Side chains at a nanobody interface with a pyrroline-5-carboxylate reductase domain protein

The target is a Nitrososphaerota protein containing a pyrroline-5-carboxylate reductase catalytic N-terminal domain. The site combines a hydrophobic helical surface with neighboring loops and a polar patch.

Target sequence, possibly one domain of the protein: MIGERFIAILGGTAGLGRALALRLTKAGRRVIIGSRDAERAARVAEEVNRIIGGVFAVGDLNEASAAKADLVFFAVPFPGLFQLAKNVKHVMKTGSIAVSCVVPLESDLGGGPEYLEPSSGSAAEALQAILGDGVKVVSALTYIPANALEDLDSPVDCDVVVCGEKEASREVMEVLSLIKGVRPLYAGGLKYSRITERLTVLLIRLNRQYNSDRVGVRFTYI

Starting nanobody: QVQLVESGGGLVQAGGSLRLSCAASGYTPEIAAMGWFRQAPGKEREGVAAMDLVIGYTLYADSVKGRFTISRDKGKNTVYLQMDSLKPEDTATYYCAAATLKDEVPVSVHWGQGTQVTVSS

The predicted pose of the binder on its target:
Amino acid sequence: MIGERFIAILGGTAGLGRALALRLTKAGRRVIIGSRDAERAARVAEEVNRIIGGVFAVGDLNEASAAKADLVFFAVPFPGLFQLAKNVKHVMKTGSIAVSCVVPLESDLGGGPEYLEPSSGSAAEALQAILGDGVKVVSALTYIPANALEDLDSPVDCDVVVCGEKEASREVMEVLSLIKGVRPLYAGGLKYSRITERLTVLLIRLNRQYNSDRVGVRFTYI
Amino acid sequence: QVQLVESGGGLVQAGGSLRLSCAASGYTPEIAAMGWFRQAPGKEREGVAAMDLVIGYTLYADSVKGRFTISRDKGKNTVYLQMDSLKPEDTATYYCAAATLKDEVPVSVHWGQGTQVTVSS
Repeated sequence: MIGERFIAILGGTAGLGRALALRLTKAGRRVIIGSRDAERAARVAEEVNRIIGGVFAVGDLNEASAAKADLVFFAVPFPGLFQLAKNVKHVMKTGSIAVSCVVPLESDLGGGPEYLEPSSGSAAEALQAILGDGVKVVSALTYIPANALEDLDSPVDCDVVVCGEKEASREVMEVLSLIKGVRPLYAGGLKYSRITERLTVLLIRLNRQYNSDRVGVRFTYI
Repeated sequence: QVQLVESGGGLVQAGGSLRLSCAASGYTPEIAAMGWFRQAPGKEREGVAAMDLVIGYTLYADSVKGRFTISRDKGKNTVYLQMDSLKPEDTATYYCAAATLKDEVPVSVHWGQGTQVTVSS
């Protein structure tokens, strides 16, 4: 079980990664914020600590951050995923868990909010192939509304579907349960990330249709 | 400044083939991915194919799977789009795009000027 050691958030200086750092530190977890720029990572960690009123966050380069943690979130845009994975694969601890928060969208290349299917089937499956057998990949947080996550005064009104190896997924779900309002739901092996990554497209379309910036998901009768 | 130069467009009969190329030149920060988009008159621009330049993973729109193949020259920032079994609905201006990483967020995207592909029935 992942205990009181650092949780690493790679690409954690902005967007989903920063929002996640805020939520996990608010819940009392120690976080190491990874970046390509160690000084920016340190500045963001100081900002997180100031907001939370503690010393729960530190910042470092992505590689150093991944090396120090048993649970590592990949919170980068899709075009940056594979270089990051290649850079950290040899420094991640054997037996650690990588959480893919990544969705391959046309908008990452300047297009619209449509899914681009990678040859692996999903971004999470590609990440698993790159990292190899020593690290287990879990898909989570692919469609969570980042704006809701940033709003620390409110619970996050969103279920989070988690896919991956069952034991690794359980550990991720325990951490995600620390985020007020989030209910993690296990949906099976990593191949189901093909579905959960695509759910992002539906939520983007609903945001547009209903002029929202935080459409979430609740599964009823569970 | 990254400059993207497309080539290989033209006129072809339905069922024919064309090969587009896109070369990146000028100041070239780390390019993480390159891809092809297209826009037909009166339609929105849509993604066609993309490739991660680190490990070569390919991505395709459903409309072109099995007919189009993206590839690259390893060691160069050049990608190709082989377009087989062309249909009149593939008629469009085809644009090359390149995603560069300045930091983890945001990603900067650079565009070529486009090359015309016309498929006659």

All structures and outcomes here are computed predictions, and none comes from a binding experiment. Numbering is sequential along each chain, with no antibody scheme. Every substitution is in the binder, and each variant is built on and compared with the running best, initially the starting nanobody.

In CDR3, A99 rests on target P79, while E104 touches target G11, hydrogen-bonds to S35, N62 and the R36 backbone, and forms a salt bridge with R40. What do A99F and E104D do together?

Prediction: The variant is far less likely to bind, by the model, and has no reliable pose. Added bulk at 99 or the shorter acid at 104 could be responsible.

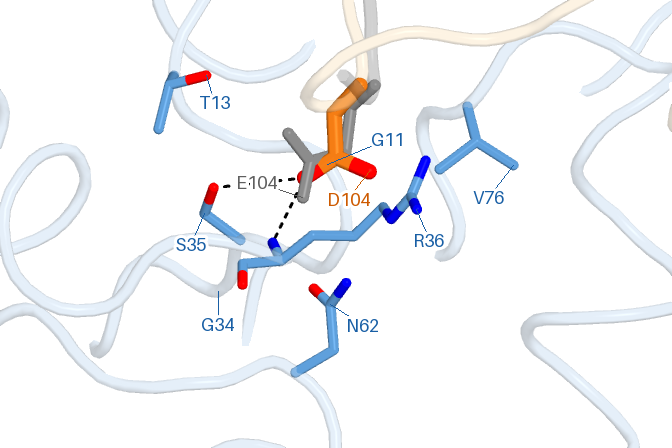
E104D near target S35, R36 and N62, with the old side chain gray, the new one orange and target residues blue. In every panel, a dashed line is a polar contact in that particular model; some don't hold up in repeat predictions, and the text doesn't count them.

A32 in CDR1 touches target P79, and L59 in CDR2 lies against target F78 and L116 to P118. What follows from A32S with L59F?

Prediction: Modelled stability is about the same, and neither is kept. S32 hydrogen-bonds to the target's P79 backbone and F59 adds target F82, but lost CDR3 contacts with target N62 and P77 may offset this.

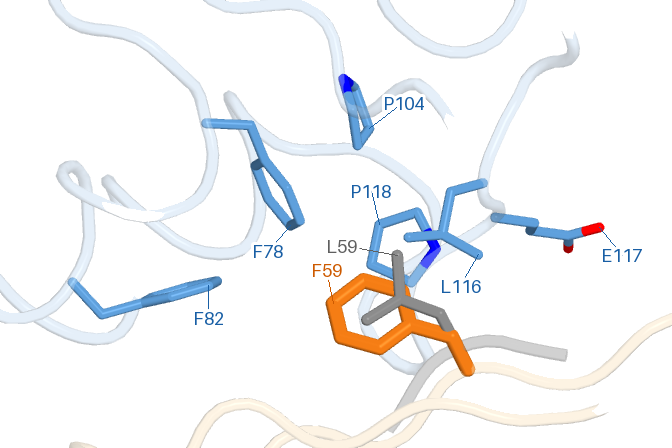
L59F among target F78, F82, L116 and P118.

Binder V109, in CDR3, sits against target L109 and G110. How does V109T fare?

Prediction: By the model, binding is about as likely as before, so the running best stays. Threonine keeps both contacts, probably because it has valine's branched shape.

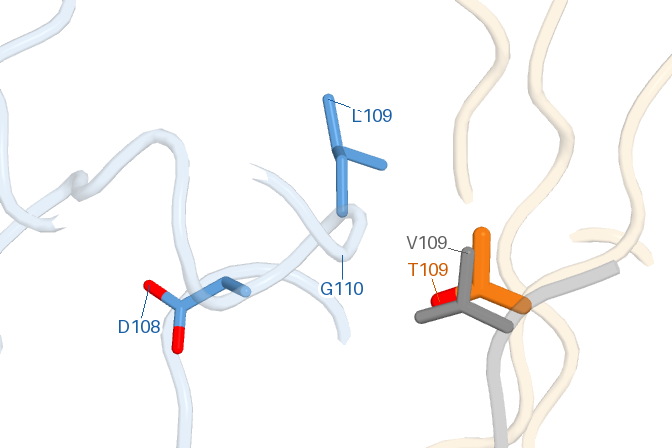
V109T beside target D108, L109 and G110.

E104H replaces the acid that pairs with target R40 and bonds to S35 and N62. What happens?

Prediction: It is predicted to destabilize the complex greatly, leaving no dependable pose. A mostly neutral ring probably cannot replace a carboxylate among arginines and hydrogen-bond donors.

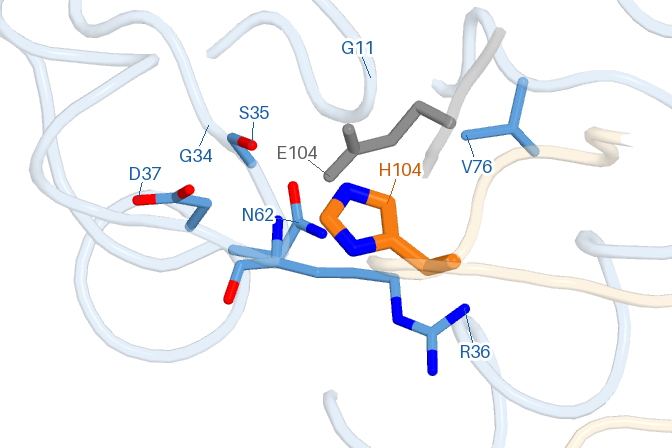
E104H, laid onto the earlier pose, near target S35, R36 and N62.

What if E104T alters that same acid while V109N replaces the valine against target L109 and G110?

Prediction: The model finds binding far less likely and cannot place the nanobody with confidence. Losing the negative charge is a plausible cause, though V109N may contribute.

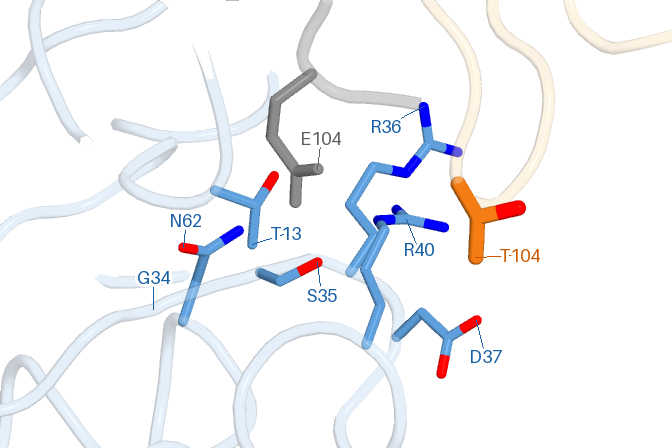
E104T, laid onto the earlier pose, near target R36, R40 and N62.

In CDR2, V54 touches target F82 and Q83, and Y57 touches target F82, S120 and A126. In CDR3, V105 meets target P77, and V109 meets target L109 and G110. What comes of V54I, Y57F, V105H and V109T?

Prediction: The set is predicted to stabilize the complex and becomes the running best. I54 keeps its partners, F57 adds target I130, T109 hydrogen-bonds to the target's G110 backbone, and H105 only grazes target A14 and P77. Fuller hydrophobic cover around target F82 may help, but no single substitution can take the credit.

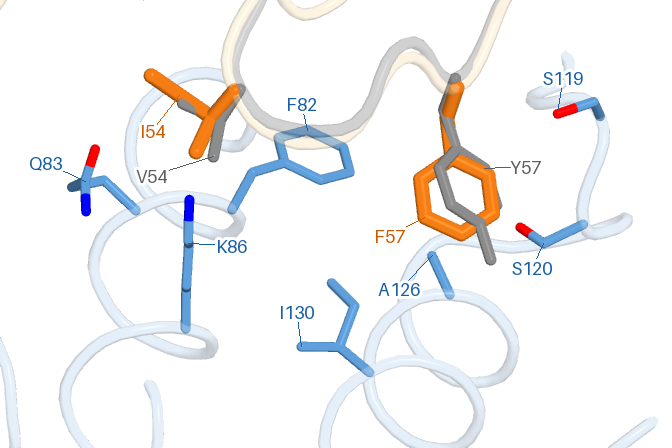
Y57F and V54I around target F82, Q83, A126 and I130.

A50 in CDR2 just brushes target L109 and L116, while F57 covers target F82, S120, A126 and I130. How do A50P and F57R affect the complex?

Prediction: Strong destabilization is predicted, with no trustworthy pose. Arginine would bring charge onto a nonpolar surface, and proline may distort the binder's backbone.

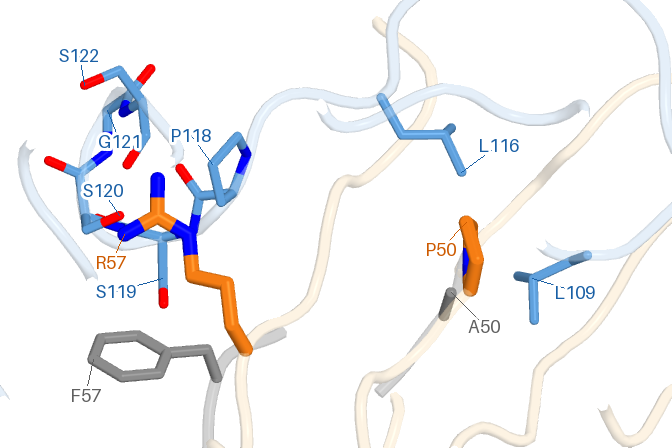
F57R and A50P, laid onto the earlier pose, near target L109, L116 and S120.

I54 lies against target F82 and Q83. What does I54F do?

Prediction: This variant is less likely to bind, by the model. F54 touches only target Q83, and F57 loses target I130, suggesting that the ring fits poorly and shifts its neighbors.

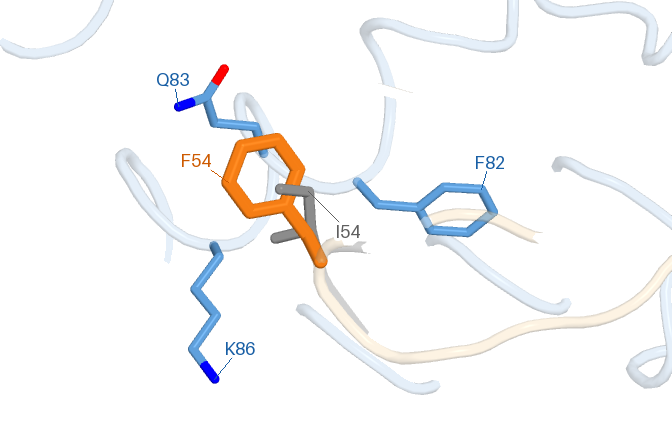
I54F beside target F82, Q83 and K86.

T58 in CDR2 bonds through its backbone to target S119, and L101 in CDR3 rests on target P79. What is the effect of T58K with L101Y?

Prediction: The pair is predicted to destabilize the complex severely. No reliable pose emerges, so the contacts cannot show why.

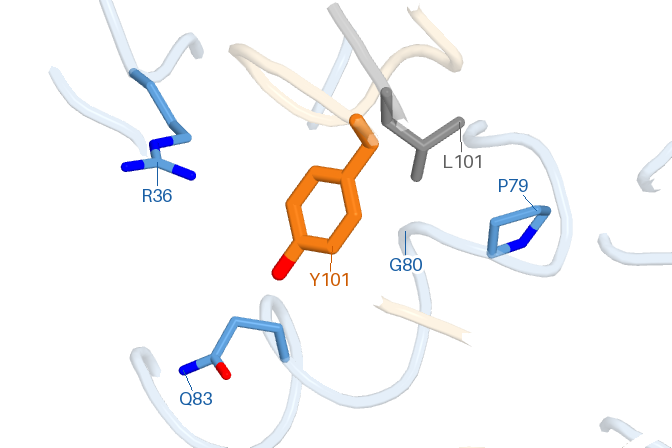
L101Y near target P79, G80 and Q83.

Binder E30 now pairs with target R36, D52 touches target F82, D103 hydrogen-bonds to target S35 and R36, and E104 touches target G11 and S35. What about E30H, D52N, D103A and E104T together?

Prediction: Binding becomes far less likely in the model, which settles on no pose. Removing four acids, three of them near the target's arginine-bearing patch, probably spoils the charge match.

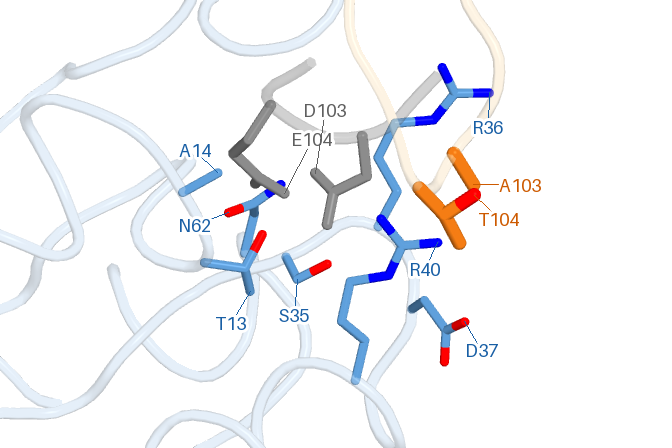
E104T and D103A, laid onto the earlier pose, near target S35, R36 and R40.

I55 in CDR2 contacts target F82, K86 and I130. How does I55F compare?

Prediction: It is more likely to bind, by the model, and is carried forward. F55 has the same partners, and its broader ring may cover them better, even though D103 loses its hydrogen bonds to target S35 and R36.

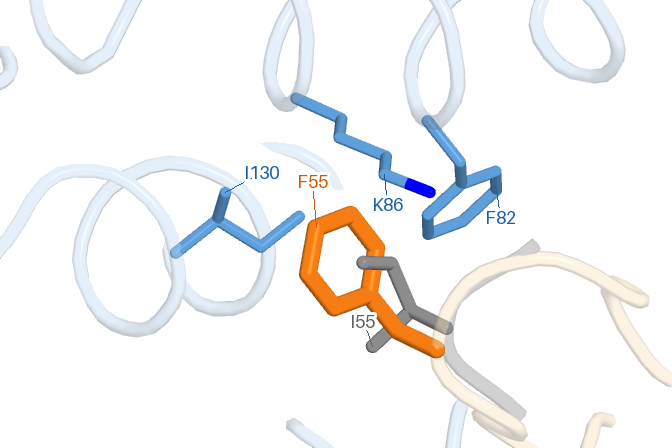
I55F against target F82, K86 and I130.

F57 spans target F82, S120, A126 and I130, next to T58's backbone bonds with target S119. Where do F57L and T58N lead?

Prediction: They are predicted to destabilize the complex. N58 keeps the backbone bonds, whereas L57 gains target P118 but loses S120 and I130. The missing ring is the likelier cause, though it is not isolated.

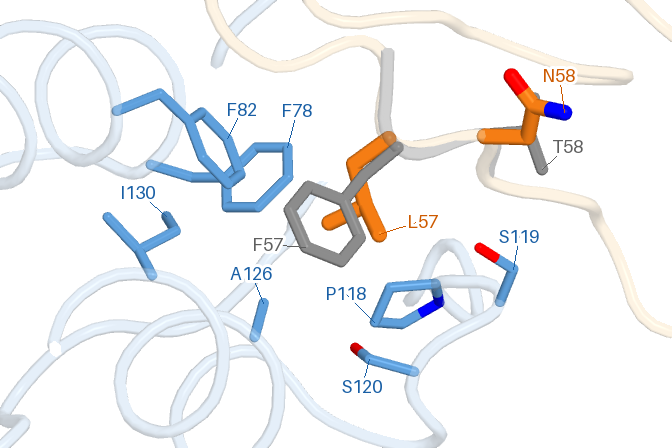
F57L and T58N near target F82, S119, A126 and I130.

D52 in CDR2 touches target F82, and A99 touches target P79. What results from D52F with A99I?

Prediction: The model makes this variant far less likely to bind. F52 adds target F78 and P79, and I99 adds target L109, gains that do not explain the result. Crowding is one possibility.

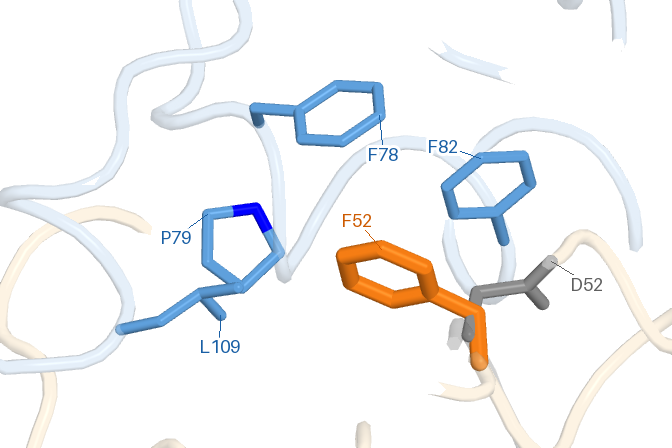
D52F among target F78, P79 and F82.

A99 still rests on target P79, while V107 in CDR3 has no consistent partner. What do A99V and V107S bring?

Prediction: They are predicted to stabilize the complex, and both join the running best. V99 reaches target L109 as well as P79, and S107 makes no lasting contact. Valine may fill a small gap, though serine could also matter.

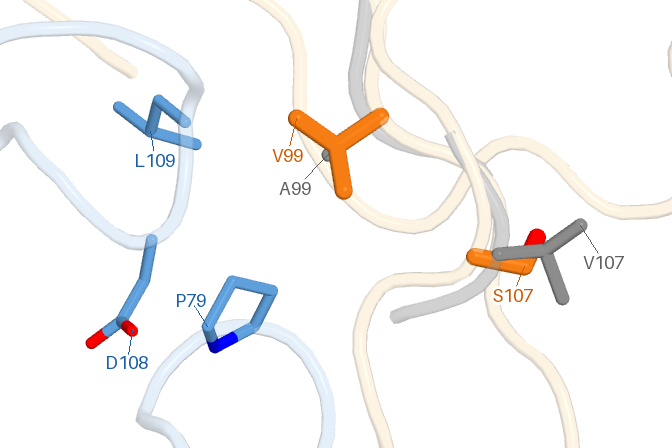
A99V and V107S near target P79, D108 and L109.

I54 now touches target F82, Q83 and K86, while E104 bonds to target N62 and lies against V76 and L84. How does I54F with E104K fare?

Prediction: Computed binding is far less likely, and the pose is unresolved. I54F is already unfavorable alone, and reversing the charge near the target's arginines probably adds to the cost.

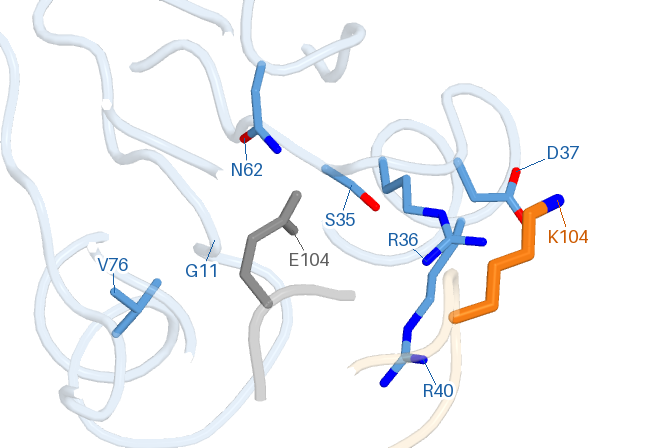
E104K, laid onto the earlier pose, near target R36, R40 and N62.

F57K replaces the ring on target F82 and I130, and E104L replaces the acid bonded to target N62. What is the outcome?

Prediction: A large destabilization is expected, with no credible placement. Either charge on the hydrophobic surface or loss of the acid could account for it.

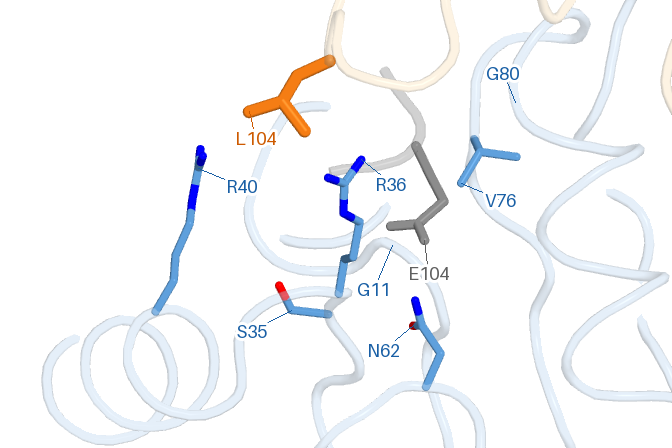
E104L, laid onto the earlier pose, near target R36, N62 and V76.

L53 in CDR2 has no stable contact with the target, and E104 meets target N62, V76 and L84. What happens with L53S and E104D?

Prediction: The variant is more likely to bind, by the model, and becomes the running best. D104 keeps the bond to target N62 and forms a salt bridge with R36, while S53 still lacks a steady partner. The bridge may explain the gain, although L53S is not tested separately. The result also casts suspicion on A99F in the first variant, though the surrounding sequence differs.

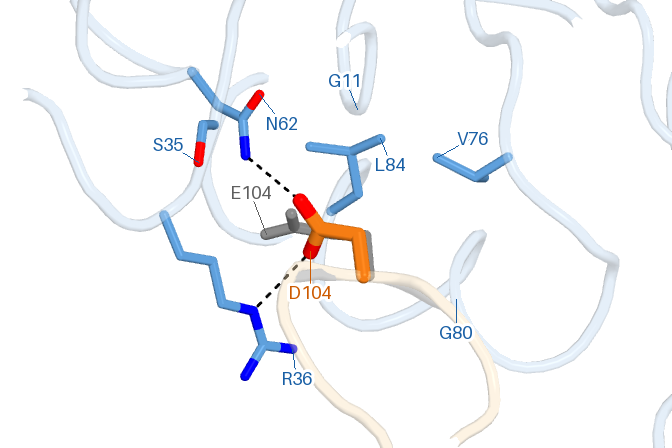
E104D near target S35, R36, N62 and V76.

This design is the best overall, and the model finds it far more likely to bind than the start, with a confidently predicted interface. It carries L53S, V54I, I55F, Y57F, A99V, E104D, V105H, V107S and V109T.

Final nanobody: QVQLVESGGGLVQAGGSLRLSCAASGYTPEIAAMGWFRQAPGKEREGVAAMDSIFGFTLYADSVKGRFTISRDKGKNTVYLQMDSLKPEDTATYYCAAVTLKDDHPSSTHWGQGTQVTVSS

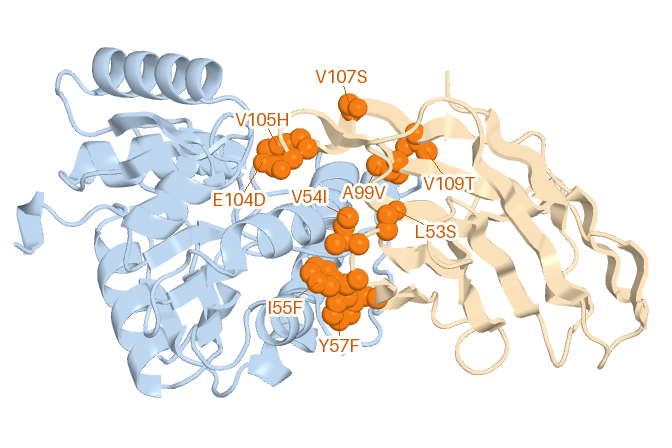
The final complex, with the target pale blue, the binder pale orange and side chains that differ from the start as orange spheres.

The predictions favor a hydrophobic CDR2 around target F82 and I130, with isoleucine at binder position 54 and phenylalanine at 55 and 57. Alongside, the backbones of binder T58 and Y60 pair with target S119 and E117. In CDR3, they favor a compact valine at 99 against target P79 and L109, and they accept threonine at 109. They also favor an acid at 104, which joins binder D103 in facing target R36, R40 and N62.

The clearest thing to avoid is losing that acid, since every variant without it is far less likely to bind, by the model. Phenylalanine at 54 is also disfavored. Positive charge or leucine at 57, and bulky residues at 52 or 99, look unfavorable too, although they appear only in combination with other substitutions.